# A minibinder against a Thioclava invasion protein

A loop tryptophan is the landmark of this site on an invasion protein from Thioclava. The nearby strands mix small polar residues and leucines with a lysine and an arginine. All structures and binding effects described here are computed, and none has been measured.

Target sequence: MPILRSRITAPSAFPGYRPFILRFTLFLVLSLSASAAPAEAAPQSWTFRDWKVSCPQAAEPCIAATTTLAADRTWLATLRMQPEHDGGARLQVLLPQQIHLGSGAFAKLSGRSEQRLRLIRCVPGACEARIDLPRTELAAWKAARAAQLTYRPAPNAPPIHFDVSLMGLTNALAQASDEETQK

Starting binder, 65 residues: MEAYRRVFREWIEFMERLGWRPAPKDEEGRVRRKQQQYLIFSLATTNGVPEEAARRLVREYFERR

The binder meets the target with helix 1, helix 2 and the loop between them. Each variant is made from the current lead, initially the starting design, and compared with it.

## Helix faces against the target's strands

F14->W/R17->Q changes helix 1, where F14 lies against the target's T47, D50, W51, K52 and T66, and R17 hydrogen-bonds to the backbone of target R49. Predicted binding is weaker. The variant has no reliable placement on the target, so its contacts are unknown. Tryptophan may be too bulky here, or glutamine too short to reach the backbone.

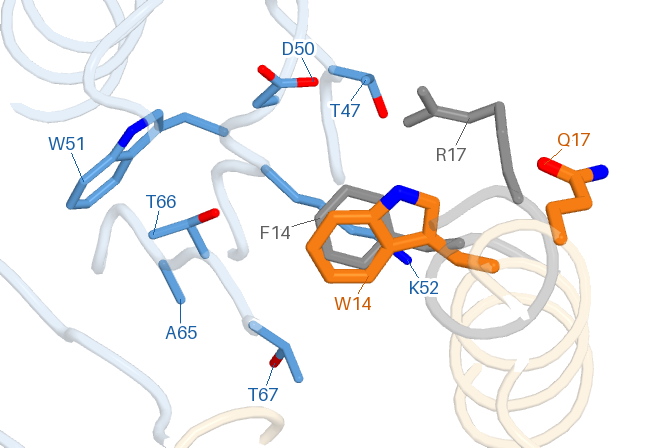
F14->W/R17->Q near target T47, W51 and K52, with old side chains in gray, new ones in orange and target residues in blue. These views use one predicted model apiece and draw its polar contacts as dashes; the text counts only contacts that most of the models share.

In M15->R/F41->T, the methionine being replaced touches target T67, and the phenylalanine covers target L94, V123 and A126. This variant ranks worse and cannot be positioned with confidence. Both edits trade a hydrophobic side chain for a more polar one, which plausibly costs packing.

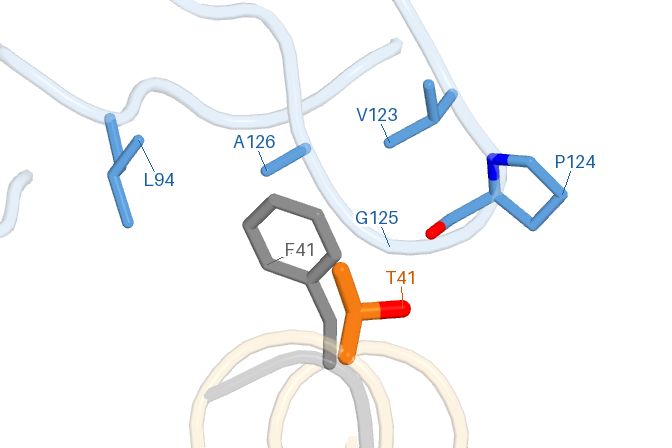
F41->T near target L94, V123 and A126, with the variant overlaid on the current lead's pose.

Q37->S/Y38->I/T45->E alters helix 2. Q37 grazes target G125, Y38 rests on target W75 and hydrogen-bonds to target T78, and the backbone of T45 bonds to target R80. The result is a poorer predicted binder with an uncertain pose. Isoleucine cannot make the tyrosine's hydrogen bond, though any of these edits could be responsible.

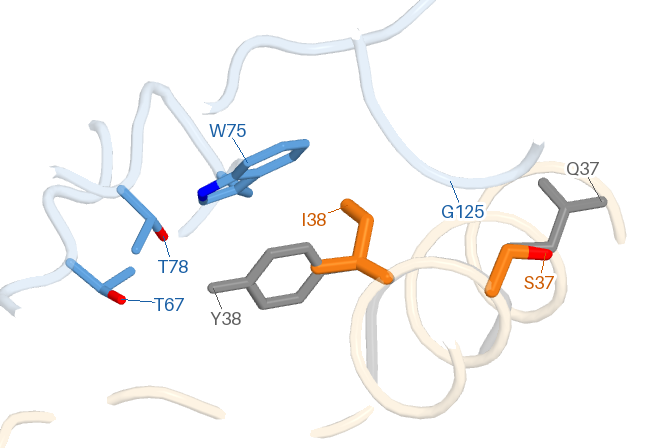
Y38->I and Q37->S near target W75, T78 and G125, overlaid on the current lead's pose.

V7->Y/T45->F puts aromatic rings in place of V7, which touches target P43, and T45, whose backbone bonds to target R80. The variant is predicted to bind worse. No dependable complex emerges, perhaps because the rings need more room than either position offers.

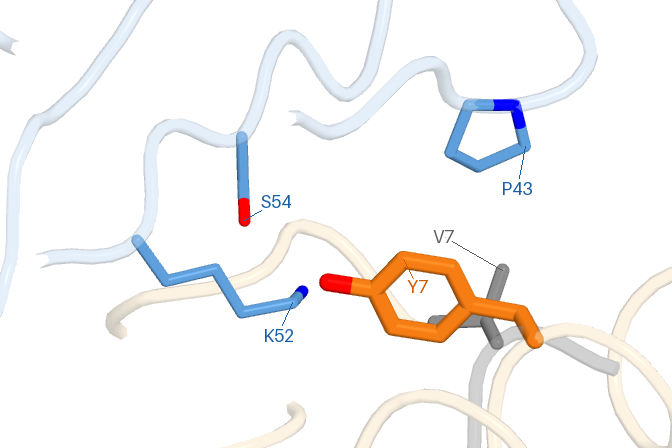
V7->Y near target P43, K52 and S54, overlaid on the current lead's pose.

## The binder's loops and the rim

R6->Q/G19->L replaces an arginine that brushes target A42 and P43, and a loop glycine whose backbone hydrogen-bonds to target R73. It is expected to be a weaker binder, and its position is unresolved. Glycine allows backbone angles that leucine disfavors, so the turn out of helix 1 may be strained.

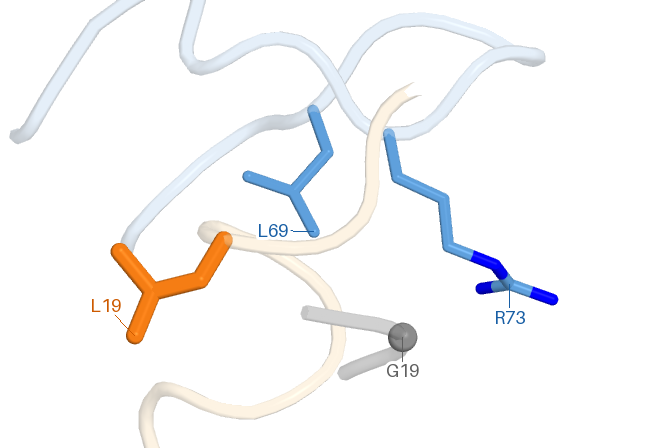
G19->L near target L69 and R73, overlaid on the current lead's pose.

W20->Y/G48->E changes two loop residues: W20 leans on target L69, and G48 only skims target P56 and E60. The pair ranks worse, with no trustworthy pose. A smaller ring may cover L69 less well, or the new glutamate may be repelled by E60.

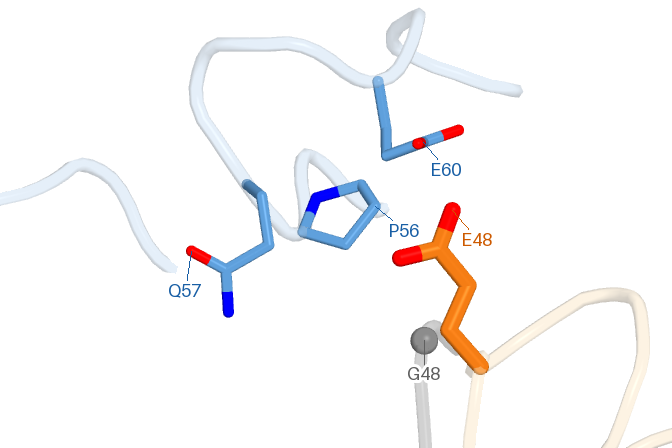
G48->E beside target P56, Q57 and E60.

## Helix 1 and the patch around target K52

F14->A/R17->K removes the ring lying over the target's T47 and K52 patch and shortens the side chain that bonds to the backbone of target R49. Predicted binding is weaker. The new contacts cannot be assigned, but alanine would probably leave much of the patch uncovered.

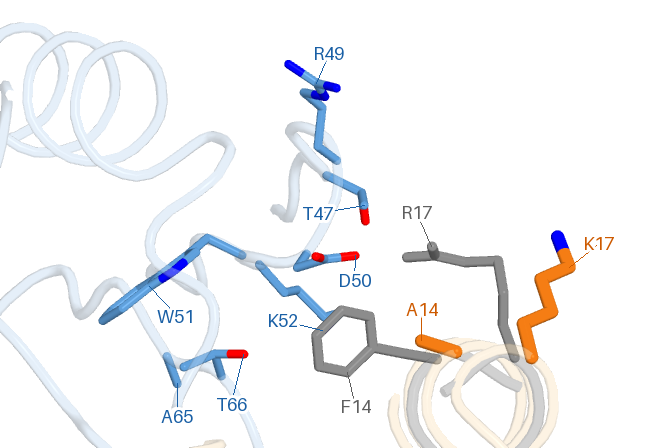
F14->A/R17->K near target T47, R49 and K52, overlaid on the current lead's pose.

F14->I/G19->A puts a branched side chain at the same patch and adds a methyl group to the glycine that bonds to target R73. This variant is a poorer predicted binder and lacks a clear placement. The tryptophan, alanine and isoleucine results suggest that phenylalanine suits position 14, although each comes with another edit.

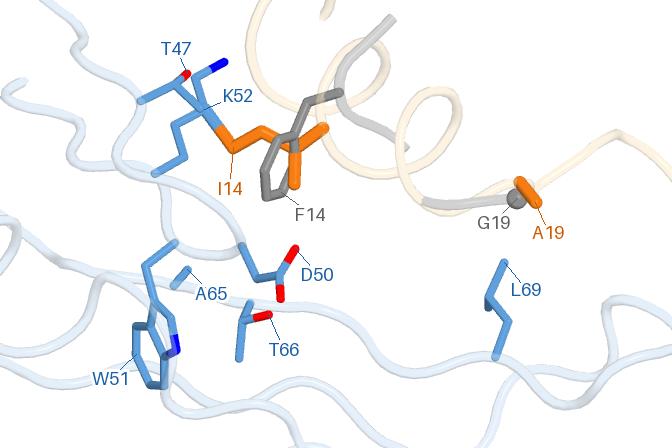
F14->I/G19->A near target W51, K52 and L69.

## The end of helix 2 and target R80

In V7->M/T46->D/N47->P, the outgoing V7 touches target P43, while T46 and N47 hydrogen-bond to target R80 and S54, respectively. The variant is predicted to bind worse, and its pose is undetermined. Aspartate could in principle pair with R80, but proline lacks asparagine's hydrogen-bonding side chain and may distort the helix end.

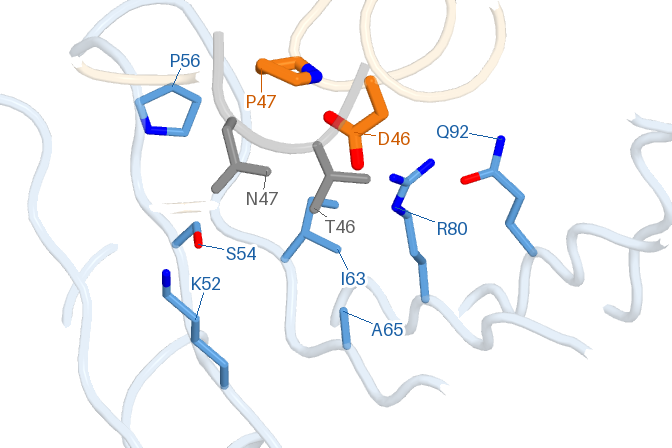
T46->D and N47->P near target S54, P56 and R80.

W11->R/W20->Y/T46->Y replaces the tryptophans resting on target K52 and L69, along with the threonine bonded to target R80. It ranks worse, leaving no reliable contacts to inspect. An arginine beside K52 would bring like charges together, and tyrosine may crowd position 46.

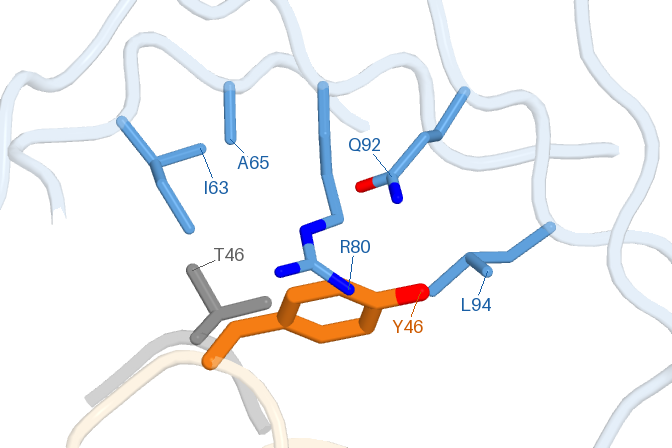
T46->Y near target A65, R80 and L94, overlaid on the current lead's pose.

W11->F/T46->I shrinks the ring on target K52 and removes the hydroxyl beside target R80. The variant is expected to be a weaker binder. Its placement is uncertain, so reduced coverage of K52 and extra bulk near R80 are only possible explanations.

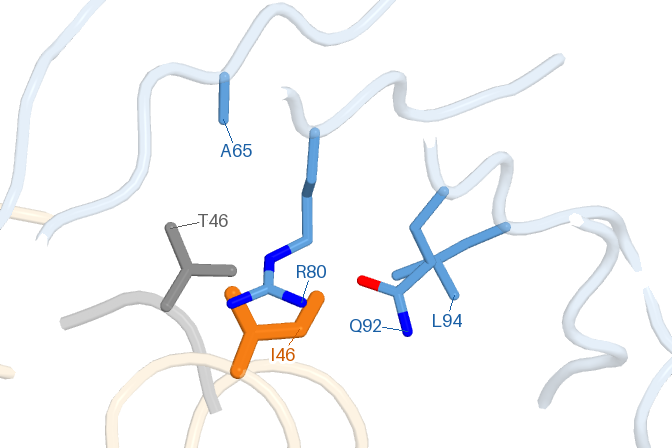
T46->I near target A65, R80 and L94.

## Helix 2 along target W75, G125 and R80

Y38->Q/S42->T/T46->A edits successive turns of helix 2. Y38 contacts target W75 and T78, S42 has no consistent partner, and T46 hydrogen-bonds to target R80. Predicted binding is far stronger, and this variant becomes the current lead.

The binder shifts, bringing Q38 against target P124 and T42 against target G125, while the backbone of A46 bonds to R80. Binder L39 now meets W75, L43 meets T78, and N47 hydrogen-bonds to R80. Binder F14 gives up target T47, D50 and W51. Smaller side chains at 38 and 46 may let helix 2 settle along the target, but no single edit can be credited.

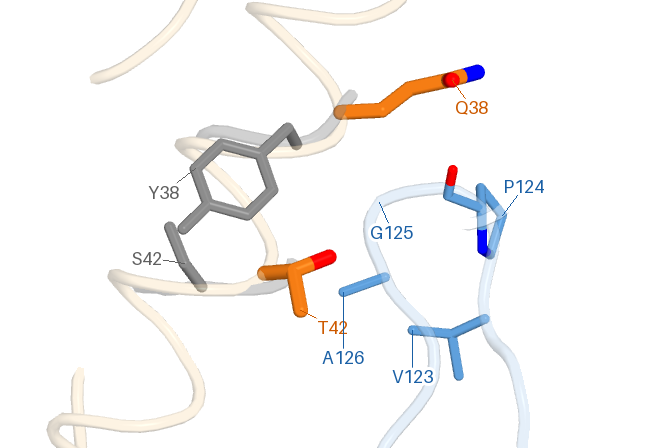
Y38->Q and S42->T near target P124 and G125, with the previous binder overlaid on the new pose.

L39->V/N47->P shortens the leucine on target W75 and replaces the asparagine bonded to target R80. The variant ranks far worse. The pose moves, V39 has no stable contact, and P47 only grazes target P56, E60 and I63. Binder M15, Q38 and L43 lose their packing, although W11, F14 and Q37 gain contacts with target T78, W51 and P124, respectively. Losing the R80 bond and putting proline in a helix are plausible causes.

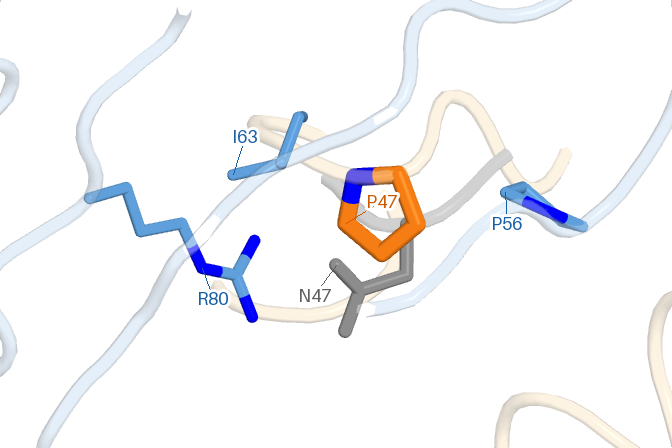
N47->P near target P56, I63 and R80.

W20->Q/Q38->I exchanges the loop ring on target L69 for an amide, and the amide on target P124 for a branched hydrocarbon. This is a far poorer predicted binder, with no credible pose. Every variant lacking W20 ranks worse, as do both with I38, so either edit could be at fault.

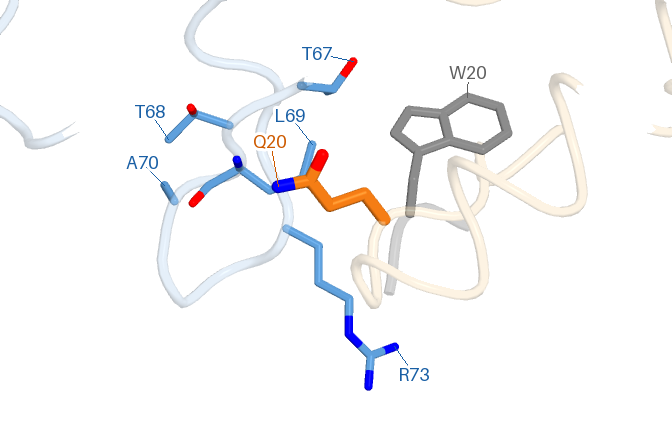
W20->Q near target T67, L69 and R73, overlaid on the current lead's pose.

R30->E/Q38->H/A46->T changes an arginine with no regular target contact, the glutamine on target P124, and the alanine whose backbone bonds to target R80. Predicted binding is much weaker. H38 packs against and hydrogen-bonds to target W75, and T46 does the same with R80. Yet the binder shifts, F14 regains its starting contacts, and L39, L43 and N47 lose their hold on target W75, T78 and R80. Larger residues at 38 and 46 seem to favor the earlier arrangement, gaining local bonds at the expense of the rest of the helix.

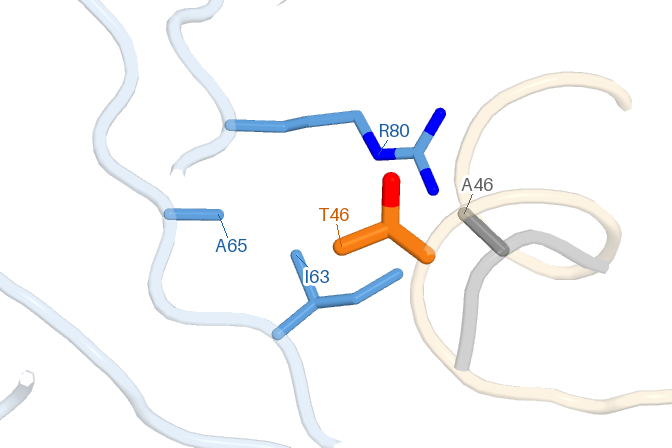
A46->T near target I63, A65 and R80, with the previous binder overlaid on the new pose.

In R6->F/L43->T, R6 has no lasting contact in the current lead, whereas L43 sits on target T78. The variant is predicted to bind far worse and cannot be placed reliably. Threonine is shorter and less suited to a helix than leucine, so lost packing on T78 is a reasonable guess, though F6 may contribute.

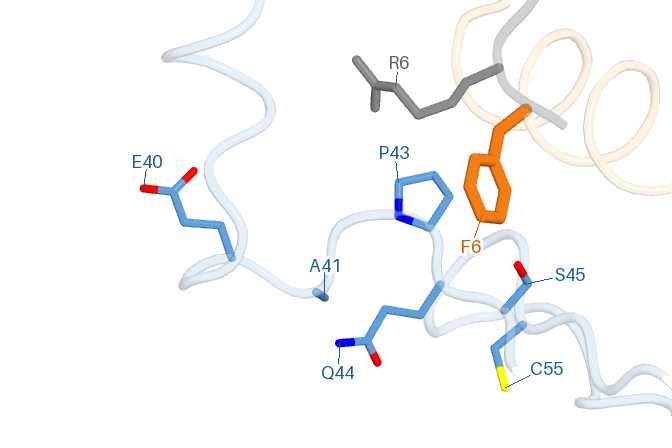
R6->F near target P43, Q44 and S45.

L39->V/I40->V trims the leucine on target W75 and a neighboring isoleucine that has no consistent target partner. It ranks better and becomes the current lead. V39 still touches W75, A46 gains packing against target R80, and the backbone bond from G19 to target R73 is lost. These small changes do not clearly explain the gain. Since valine is tolerated at 39 here, proline is the likelier problem in L39->V/N47->P.

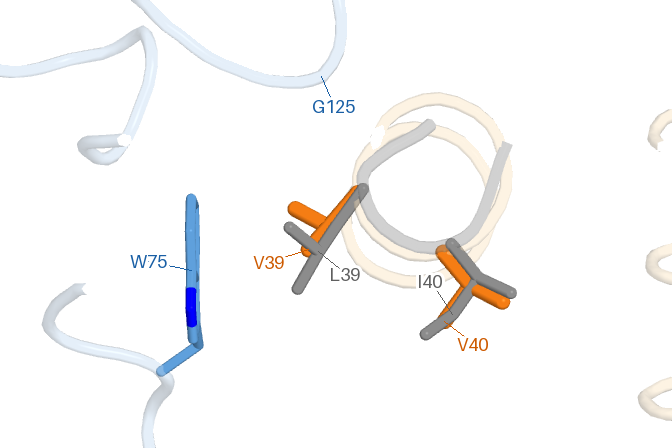
L39->V/I40->V near target W75 and G125.

## The whole interface

The best design carries Y38->Q/L39->V/I40->V/S42->T/T46->A. It ranks far better than the start, and its interface is predicted with confidence.

Final sequence: MEAYRRVFREWIEFMERLGWRPAPKDEEGRVRRKQQQQVVFTLATANGVPEEAARRLVREYFERR

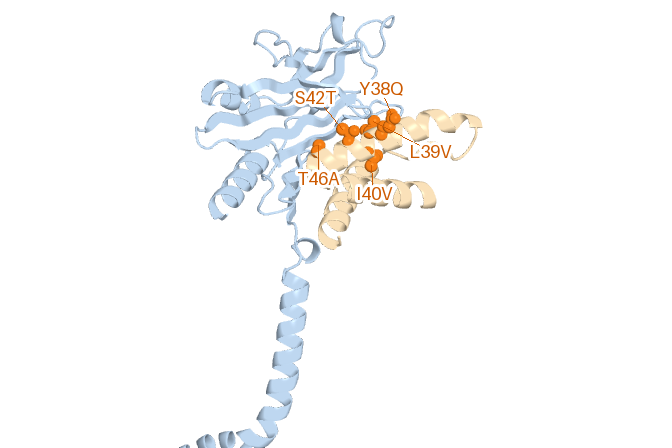
The final complex, with the target in pale blue, the binder in pale orange and side chains that differ from the start as orange spheres.

On helix 2, the predictions favor modest side chains: glutamine at 38 against target P124, threonine at 42 bonding to the backbone of target G125, and aliphatic residues at 39 and 43 on target W75 and T78. Target R80 is best met by a small alanine at 46 and a hydrogen-bonding asparagine at 47.

On helix 1 and the following loop, they favor keeping the large hydrophobic residues. Binder W11 and F14 lie against target K52, while M15, L18 and W20 cover target T67 and L69. Binder E10 and W11 add hydrogen bonds to target S45 and S54, respectively.

All of these preferences are inferred from combined edits. Within that limit, the predictions argue against rings or isoleucine at 38, anything larger than alanine at 46, proline at 47, replacing the loop glycines, and polar substitutes for the hydrophobic residues at 11, 15, 20 and 43.